# Nanobody variants against a RelE/ParE family toxin

The target is a RelE/ParE family toxin from a type II toxin-antitoxin system of Alphaproteobacteria. The site spans two helices and the neighbouring beta strands, with both hydrophobic and charged side chains.

Target sequence: MRRRIGSGAGPKAVTYRVTLTAKAGRDLVRLADFLAGHNENAARRAGATIKTALRSLARMPTRARRISDDLHEFDLRFGKSGYVVQFRVVQHDVVIARIFHMREDRTSPDD

The binder is a 124-residue nanobody that meets the site mainly through CDR3, with some help from CDR1.

Starting sequence: QVQLVESGGGLVQAGGSLRLSCAASRYTSSGAYMAWFRRAPGKEREFVAAIFWDDGSTYYADSVKGRFTISRDHAKNTVSLQMNSLRPEDTAVYYCAIGFFLNPDFTEELVSYWGQGTRVTVSA

The predicted pose of the binder on its target:
Amino acid sequence: MRRRIGSGAGPKAVTYRVTLTAKAGRDLVRLADFLAGHNENAARRAGATIKTALRSLARMPTRARRISDDLHEFDLRFGKSGYVVQFRVVQHDVVIARIFHMREDRTSPDD
Amino acid sequence: QVQLVESGGGLVQAGGSLRLSCAASRYTSSGAYMAWFRRAPGKEREFVAAIFWDDGSTYYADSVKGRFTISRDHAKNTVSLQMNSLRPEDTAVYYCAIGFFLNPDFTEELVSYWGQGTRVTVSA
């Protein structure tokens, strides 16, 4: 019964494929490593929270704030702070470009 | 920073078996997978097998299904590839990799971390 969407033109709910760049994947490891040095349980919860938030971008990703022509930003709360997800929308793909902690310098190089 | 160290490569006759192993120095992200890719001489690097960290789901390239088995050891942050019924066309450098579940095609361009590779040679 779960075979629904995709059988016809113009279904109302467009589902985007969410893809992480290699750099965004490295951001996830960096963010988890920072928390694990202080609290491994917090690191696991933060990872799960980020994963859920990334999946939510499969629907209506352009609702998120645009910060340039093709770049969007999505804020995610975690505890008293949070994370910022930057992504692009290309056709039916959401391409996650970077993930930062809210207090981190977002202009820094990947390395 | 994550470091991946492969081992277990070598020379084997066709029909034989090898077991590759890969240890990760740190591997804590939810939604990650560990995978093997390979590059034959003169060819592009191609996906071989993957296993997801959390639920153990496995995926295989069609060319290796039924012959190769990927497995994981959570406690040691290792992934292994049991390669049975080896053929000369399996000759390649095999690379360990870490990527994330949101890379559904296991595209090498979206892999976040690579190992240095271990050579497997299958003689006729």
């Amino acid at each position: 019964m779960r075979r629904r969407i995709g059988s016809g033109a113009g279904p109302k709910a467009v589902t985007y494929r969410v893809t992480l760049t290699a750099k965004a994947g490295r951001d996830l490891v960096r963010l988890a490593d920072f928390l694990a040095g202080h609290n491994e349980n917090a690191a696991r919860r933060a990872g799960a929270t980020i994963k859920t938030a990334l999946r939510s971008l499969a629907r209506m990703p352009t609702r998120a704030r645009r910060i340039s022509d093709d770049l969007h930003e999505f804020d995610l709360r975690f505890g008293k702070s949070g994370y910022v997800v930057q992504f692009r929308v290309v056709q039916h793909d959401v391409v996650i470009a970077r993930i930062f902690h809210m207090r981190e310098d977002r202009t820094s190089p990947d390395d | 920073q994550v470091q991946l160290v492969e081992s277990g490569g070598g020379l084997v006759q066709a029909g034989g078996s090898l077991r590759l192993s890969c240890a990760a120095s740190r591997y804590t992200s939810s939604g990650a997978y560990m995978a093997w890719f390979r590059r034959a001489p003169g060819k592009e690097r191609e996906f071989v097998a993957a296993i997801f960290w959390d639920d153990g789901s496995t995926y295989y390239a069609d060319s290796v299904k039924g012959r190769f088995t990927i497995s994981r050891d959570h406690a040691k942050n290792t992934v292994s590839l049991q390669m049975n019924s080896l053929r000369p066309e399996d000759t390649a450098v095999y690379y360990c990799a870490i990527g994330f579940f949101l890379n559904p095609d296991f595209t090498e361009e979206l892999v976040s971390y690579w190992g240095q590779g271990t050579r497997v040679t299958v003689s006729a």

Numbering is sequential along each chain and follows no antibody scheme. Nothing here is measured: structures and outcomes are all computed.

1. Versus the starting design, G31P is predicted to bind worse. G31, in CDR1, only grazes target K51, and the mutant cannot be placed reliably on the target. With so little contact to lose, the cost may come from proline restricting the loop's backbone.

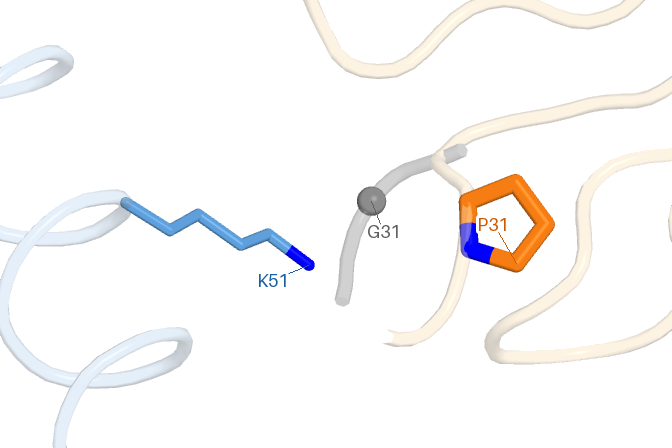
G31P beside target K51, with the old residue gray, the new one orange and the target blue. In every panel, a dashed line is a polar contact in that particular model; the text follows the consensus of the predictions, so the two can differ.

2. When L102F is applied, binding should weaken. L102, in CDR3, rests against target V18, L20 and L54, a hydrophobic patch between strand and helix. The mutant has no dependable bound model, but a rigid ring may be too bulky there.

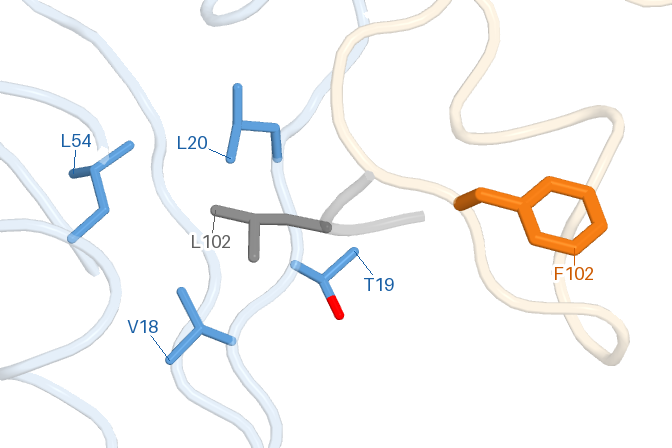
L102F with target V18, T19, L20 and L54.

3. The F100N mutant is expected to bind more weakly than the starting design. F100, in CDR3, covers target L20, G25, L28 and V29, where the glycine leaves room for a ring to lie against the helix. Asparagine's placement is uncertain, but a small polar amide is probably a poor match for that surface.

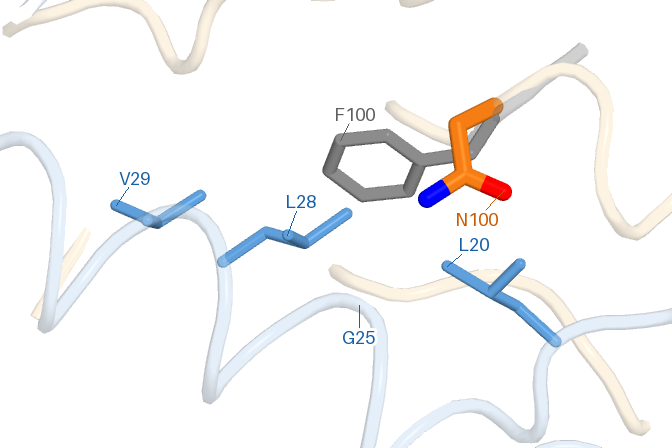
F100N with target L20, G25, L28 and V29.

4. Following F101Q and V111K, both in CDR3, predicted affinity decreases. Beforehand, F101 leans on target K51 and V111 just reaches target A22. The mutant's geometry is unresolved, and neither change can be blamed alone.

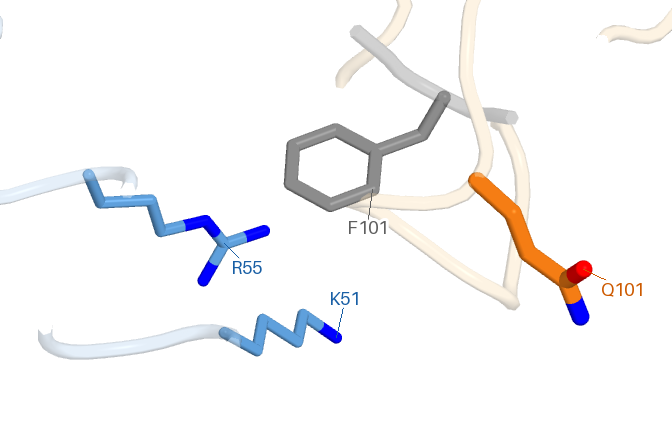
F101Q with target K51 and R55.

5. With D105R and L110Y, computed affinity improves over the start, and both CDR3 changes are carried forward. D105 forms a salt bridge with target R17, whereas R105 pairs with target D93, at the price of a like charge near R17. L110 only skims target T19 through A22, while the larger tyrosine settles against T19. Either the new ion pair or the added packing could account for the gain.

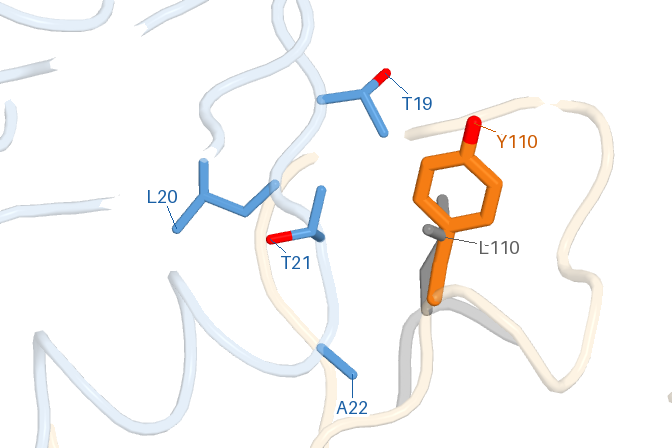
L110Y with target T19, L20, T21 and A22.

6. When Y110W and S112N are introduced into the best design so far, predicted binding declines sharply. Y110 lies on target T19, and S112 of CDR3 fits against target A22 and G25, hydrogen bonding to the A22 backbone and, through its own backbone, to target R26. No trustworthy complex emerges, though either larger side chain might crowd this turn into the helix.

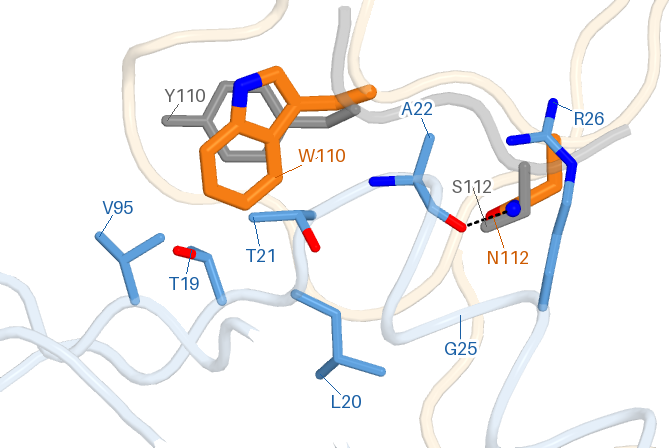
Y110W and S112N with target T19 through A22, G25 and R26.

7. Versus the best design so far, E109Y is predicted to bind worse. E109, in CDR3, hardly meets target A22, and the mutant has no settled position, so the contacts do not explain the loss.

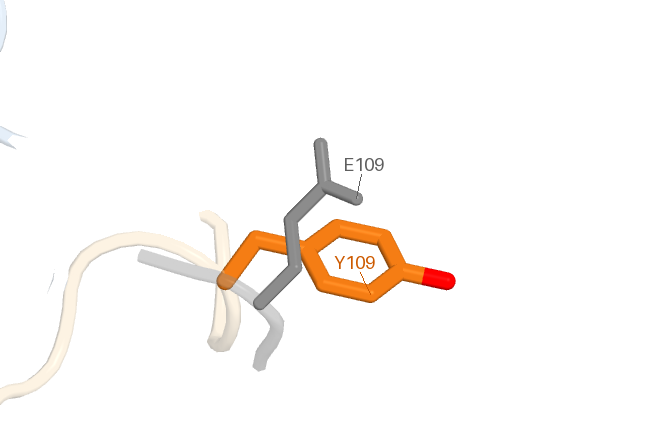
E109Y, with no target residue close enough to draw.

8. With G31L and V111L, binding should strengthen, and both changes are kept. Where glycine only brushes target K51, L31 rests against target L28, G47 and K51. Position 111 stays in marginal contact with target A22, while S112 loses its packing on target G25 and its hydrogen bond to target R26. The new CDR1 packing is the likelier source of the gain, although the two changes are not tested separately.

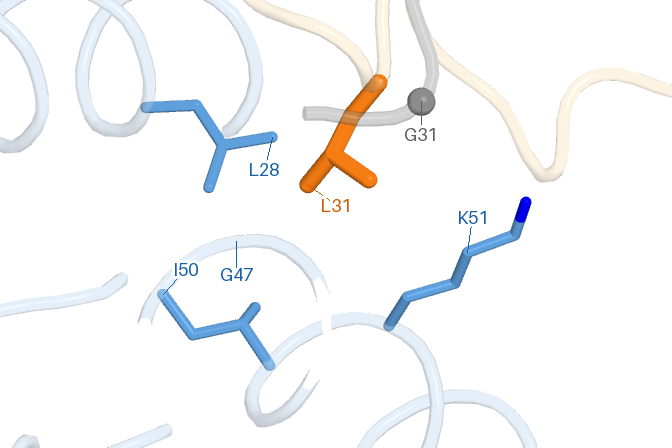
G31L with target L28, G47, I50 and K51.

9. The mutant carrying L31Y and L111R is expected to bind far more weakly than the best design so far. L31 sits against target L28, G47 and K51, and L111 is at the fringe near target A22; their replacements cannot be located with confidence. Tyrosine may be too large, or a positive charge at 111 unwelcome, as the earlier pair containing V111K also suggests.

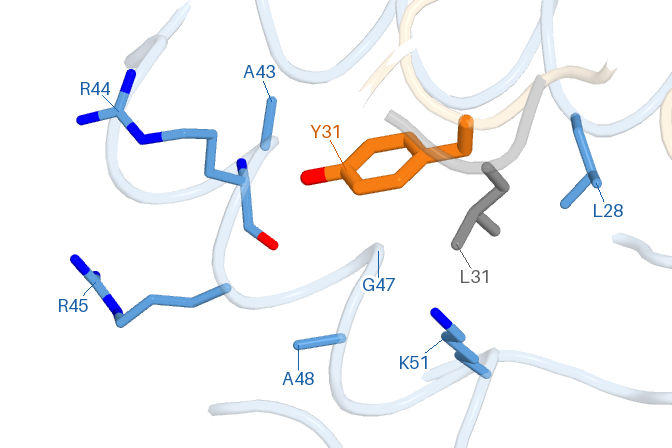
L31Y with nearby target residues, including L28, R44, G47 and K51.

10. Following F100H, modelled affinity decreases greatly. Phenylalanine here covers target G25, L28 and V29, whereas histidine touches L20, G25 and L28 and gives up V29. Elsewhere, P104 loses its packing on target R17, and S112 on target A22. A ring alone is apparently insufficient: this surface seems to need phenylalanine's size and hydrophobicity.

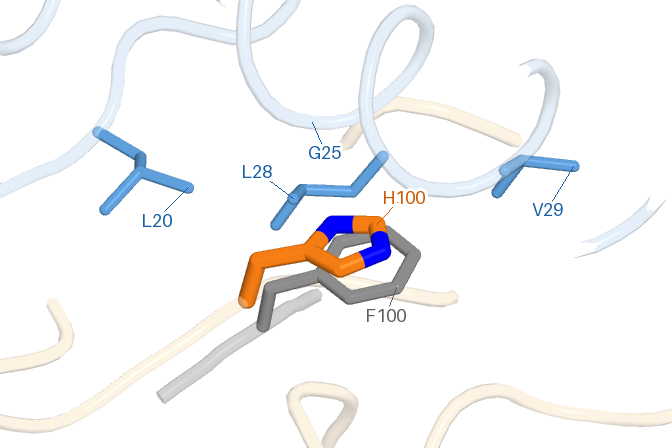
F100H with target L20, G25, L28 and V29.

11. With L102W and S112F, predicted affinity is much diminished. L102 nestles among target V18, T19, L20 and L54 and shares a main-chain hydrogen bond with L20, while S112 bonds to the target A22 backbone. The mutant yields no reliable arrangement. Both changes put large rings into close-fitting positions, so either could obstruct binding.

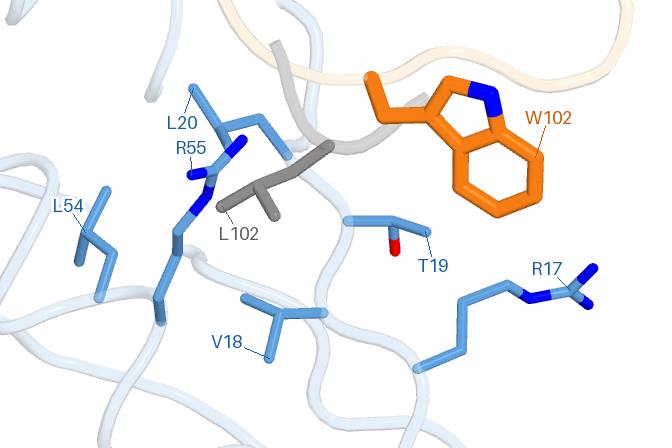
L102W with target R17 through L20, L54 and R55.

12. When L31G and F100P are introduced, computed binding declines steeply. The pair removes the leucine lying on target L28, G47 and K51 and the ring lying on target G25, L28 and V29. How the mutant would sit is unclear, but it probably leaves much of the helical surface uncovered.

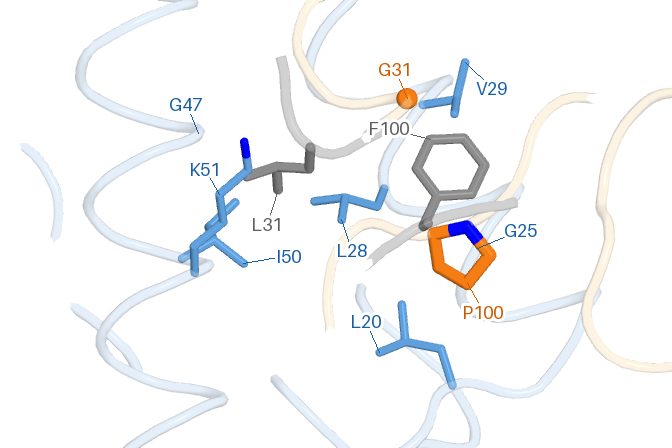
F100P and L31G with target residues including G25, L28, V29, G47 and K51.

13. Versus the best design so far, Y110E is predicted to bind worse. Tyrosine's packing on target T19 gives way to glancing contacts along T19 through A22. Around target R17, the binder gains backbone hydrogen bonds from N103 and P104 and trades P104 packing for R105 packing; F101 also leaves target L54. The new bonds apparently do not make up for the lost ring.

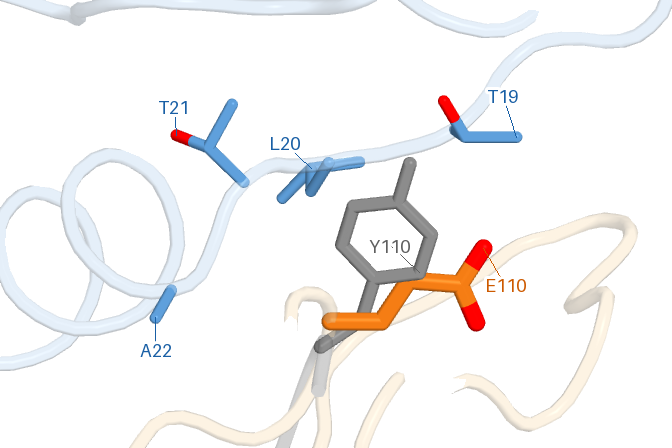
Y110E with target T19, L20, T21 and A22.

14. When F101S is applied, binding should strengthen greatly, and this becomes the best design so far. F101 lies against target L20, K51 and L54, whereas serine hydrogen bonds to the backbone of target V18. L102 now reaches target K51 and R55, and N103 replaces P104 against target R17. A plausible reading is that the small hydroxyl side chain secures the strand edge and frees room for L102 against the helix, which is worth more than the ring's own packing.

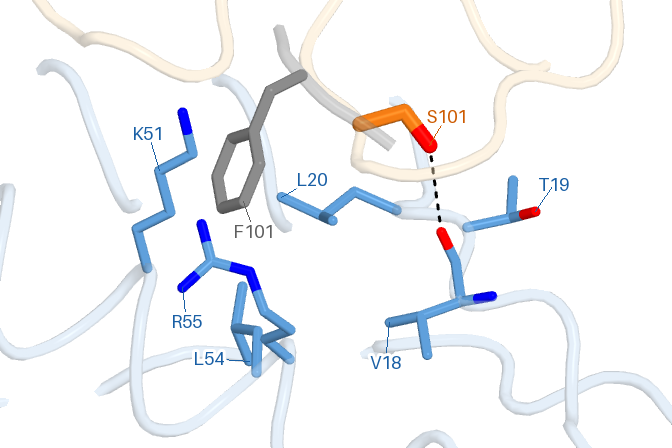
F101S with target V18, T19, L20, K51, L54 and R55.

15. The mutant with N103L and Y113Q, both in CDR3, is expected to bind far more weakly. N103 lies against target R17, bonds to the target V18 backbone through both side chain and main chain, and makes a backbone hydrogen bond to target T19. Y113 covers target R26 and V29. There is no convincing model of the mutant, but leucine cannot make the side-chain bond and glutamine lacks the ring, so both may contribute.

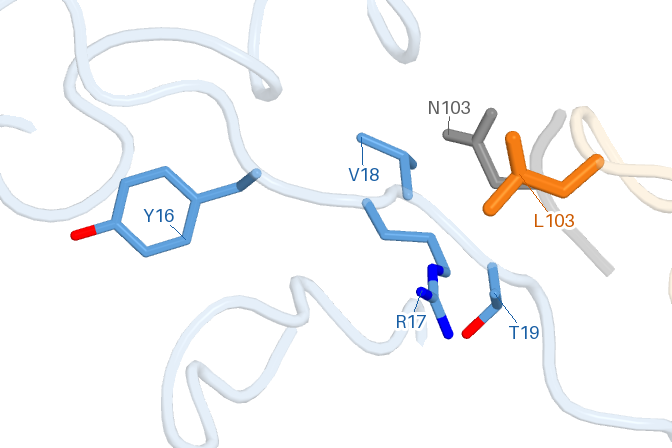
N103L with target Y16, R17, V18 and T19.

16. Following L31G and F100P, now in the S101 background, predicted affinity decreases sharply. G31 keeps no steady contact where leucine meets target K51, and P100 touches target L20 instead of G25, L28 and V29. L102 shifts from target K51 to L20, and target V18 loses both its bond from S101 and its main-chain bond with N103. The disturbance thus seems to spread along CDR3 to the strand pairing.

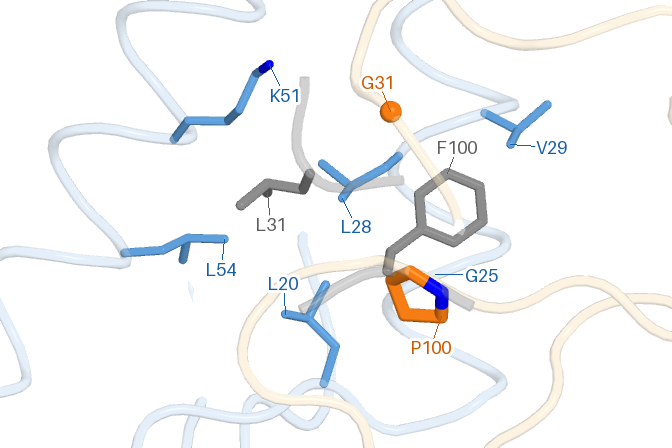
F100P and L31G with target L20, G25, L28, V29, K51 and L54.

17. With Y110F, computed affinity is about the same, and tyrosine stays. Phenylalanine keeps the contact with target T19 and adds T21, while R105 no longer rests on target R17. Taken with Y110E, this suggests that the ring matters and its hydroxyl is dispensable.

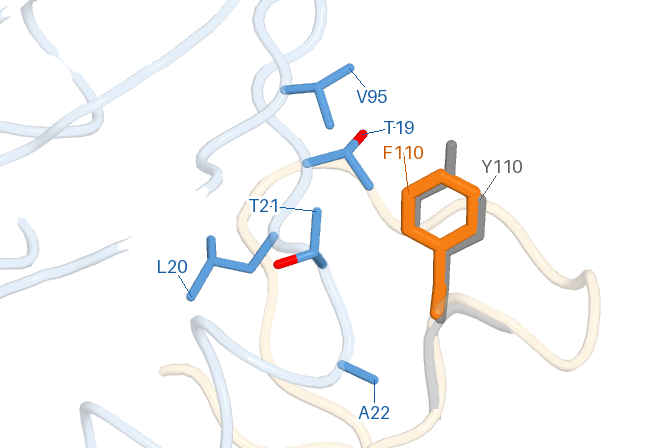
Y110F with target T19 through A22 and V95.

18. When S30F and F100P are introduced, modelled binding declines greatly. S30, in CDR1, scarcely reaches target K51, whereas F30 lies against target A32, G47 and I50. P100 meets target L20 and G25 but abandons L28 and V29. L102 again trades target K51 for L20, and the same two bonds to target V18 disappear, although S112 regains target G25. Proline is the likelier culprit, given the repeated pattern, and the effect of S30F alone is unknown.

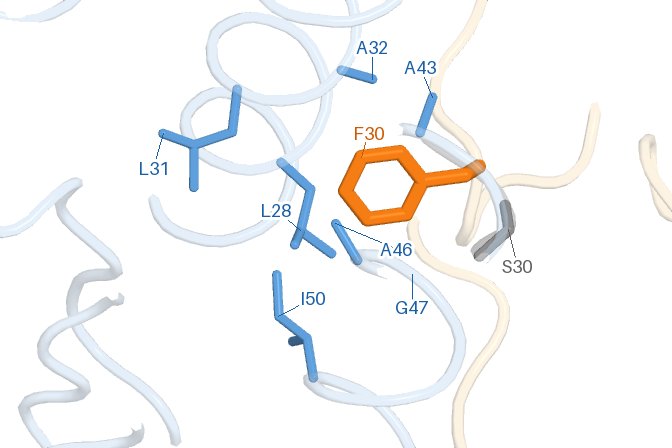
S30F with nearby target residues, including A32, G47 and I50.

The best design overall is mutant 14, which carries G31L, F101S, D105R, L110Y and V111L. It is predicted to bind far better than the start, with a confidently modelled interface.

Final sequence: QVQLVESGGGLVQAGGSLRLSCAASRYTSSLAYMAWFRRAPGKEREFVAAIFWDDGSTYYADSVKGRFTISRDHAKNTVSLQMNSLRPEDTAVYYCAIGFSLNPRFTEEYLSYWGQGTRVTVSA

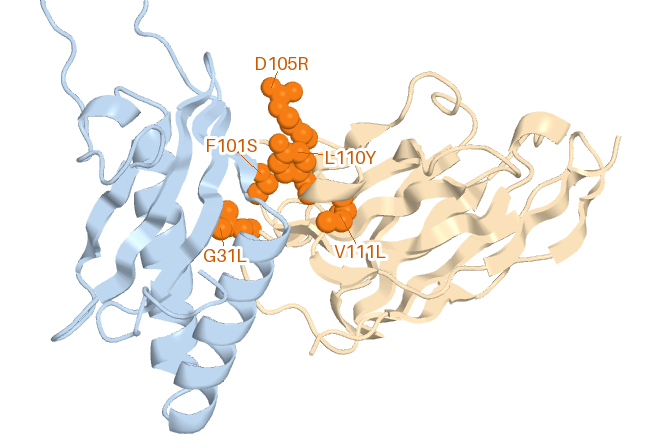
The whole final complex, with the target pale blue, the binder pale orange and side chains that differ from the start as orange spheres.

The predictions favor a CDR3 that combines hydrophobic packing on the target's helices with hydrogen bonds to its strand edge. That means phenylalanine at 100 over target G25, L28 and V29, leucine at 102 between target V18 and L54, and small polar residues, S101 and N103, along the V18 backbone. Tyrosine or phenylalanine at 110 suits target T19. Leucine at 31, arginine at 105 facing target D93, serine at 112 and tyrosine at 113 are also favored, though they, like N103, are tested only in paired changes.

The predictions disfavor polar residues at 100, an aromatic ring at 101 or 102, proline at 31, tyrosine at 109 and glutamate at 110. On the weaker evidence of paired changes, they also argue against proline at 100, positive charge at 111 and larger side chains at 112.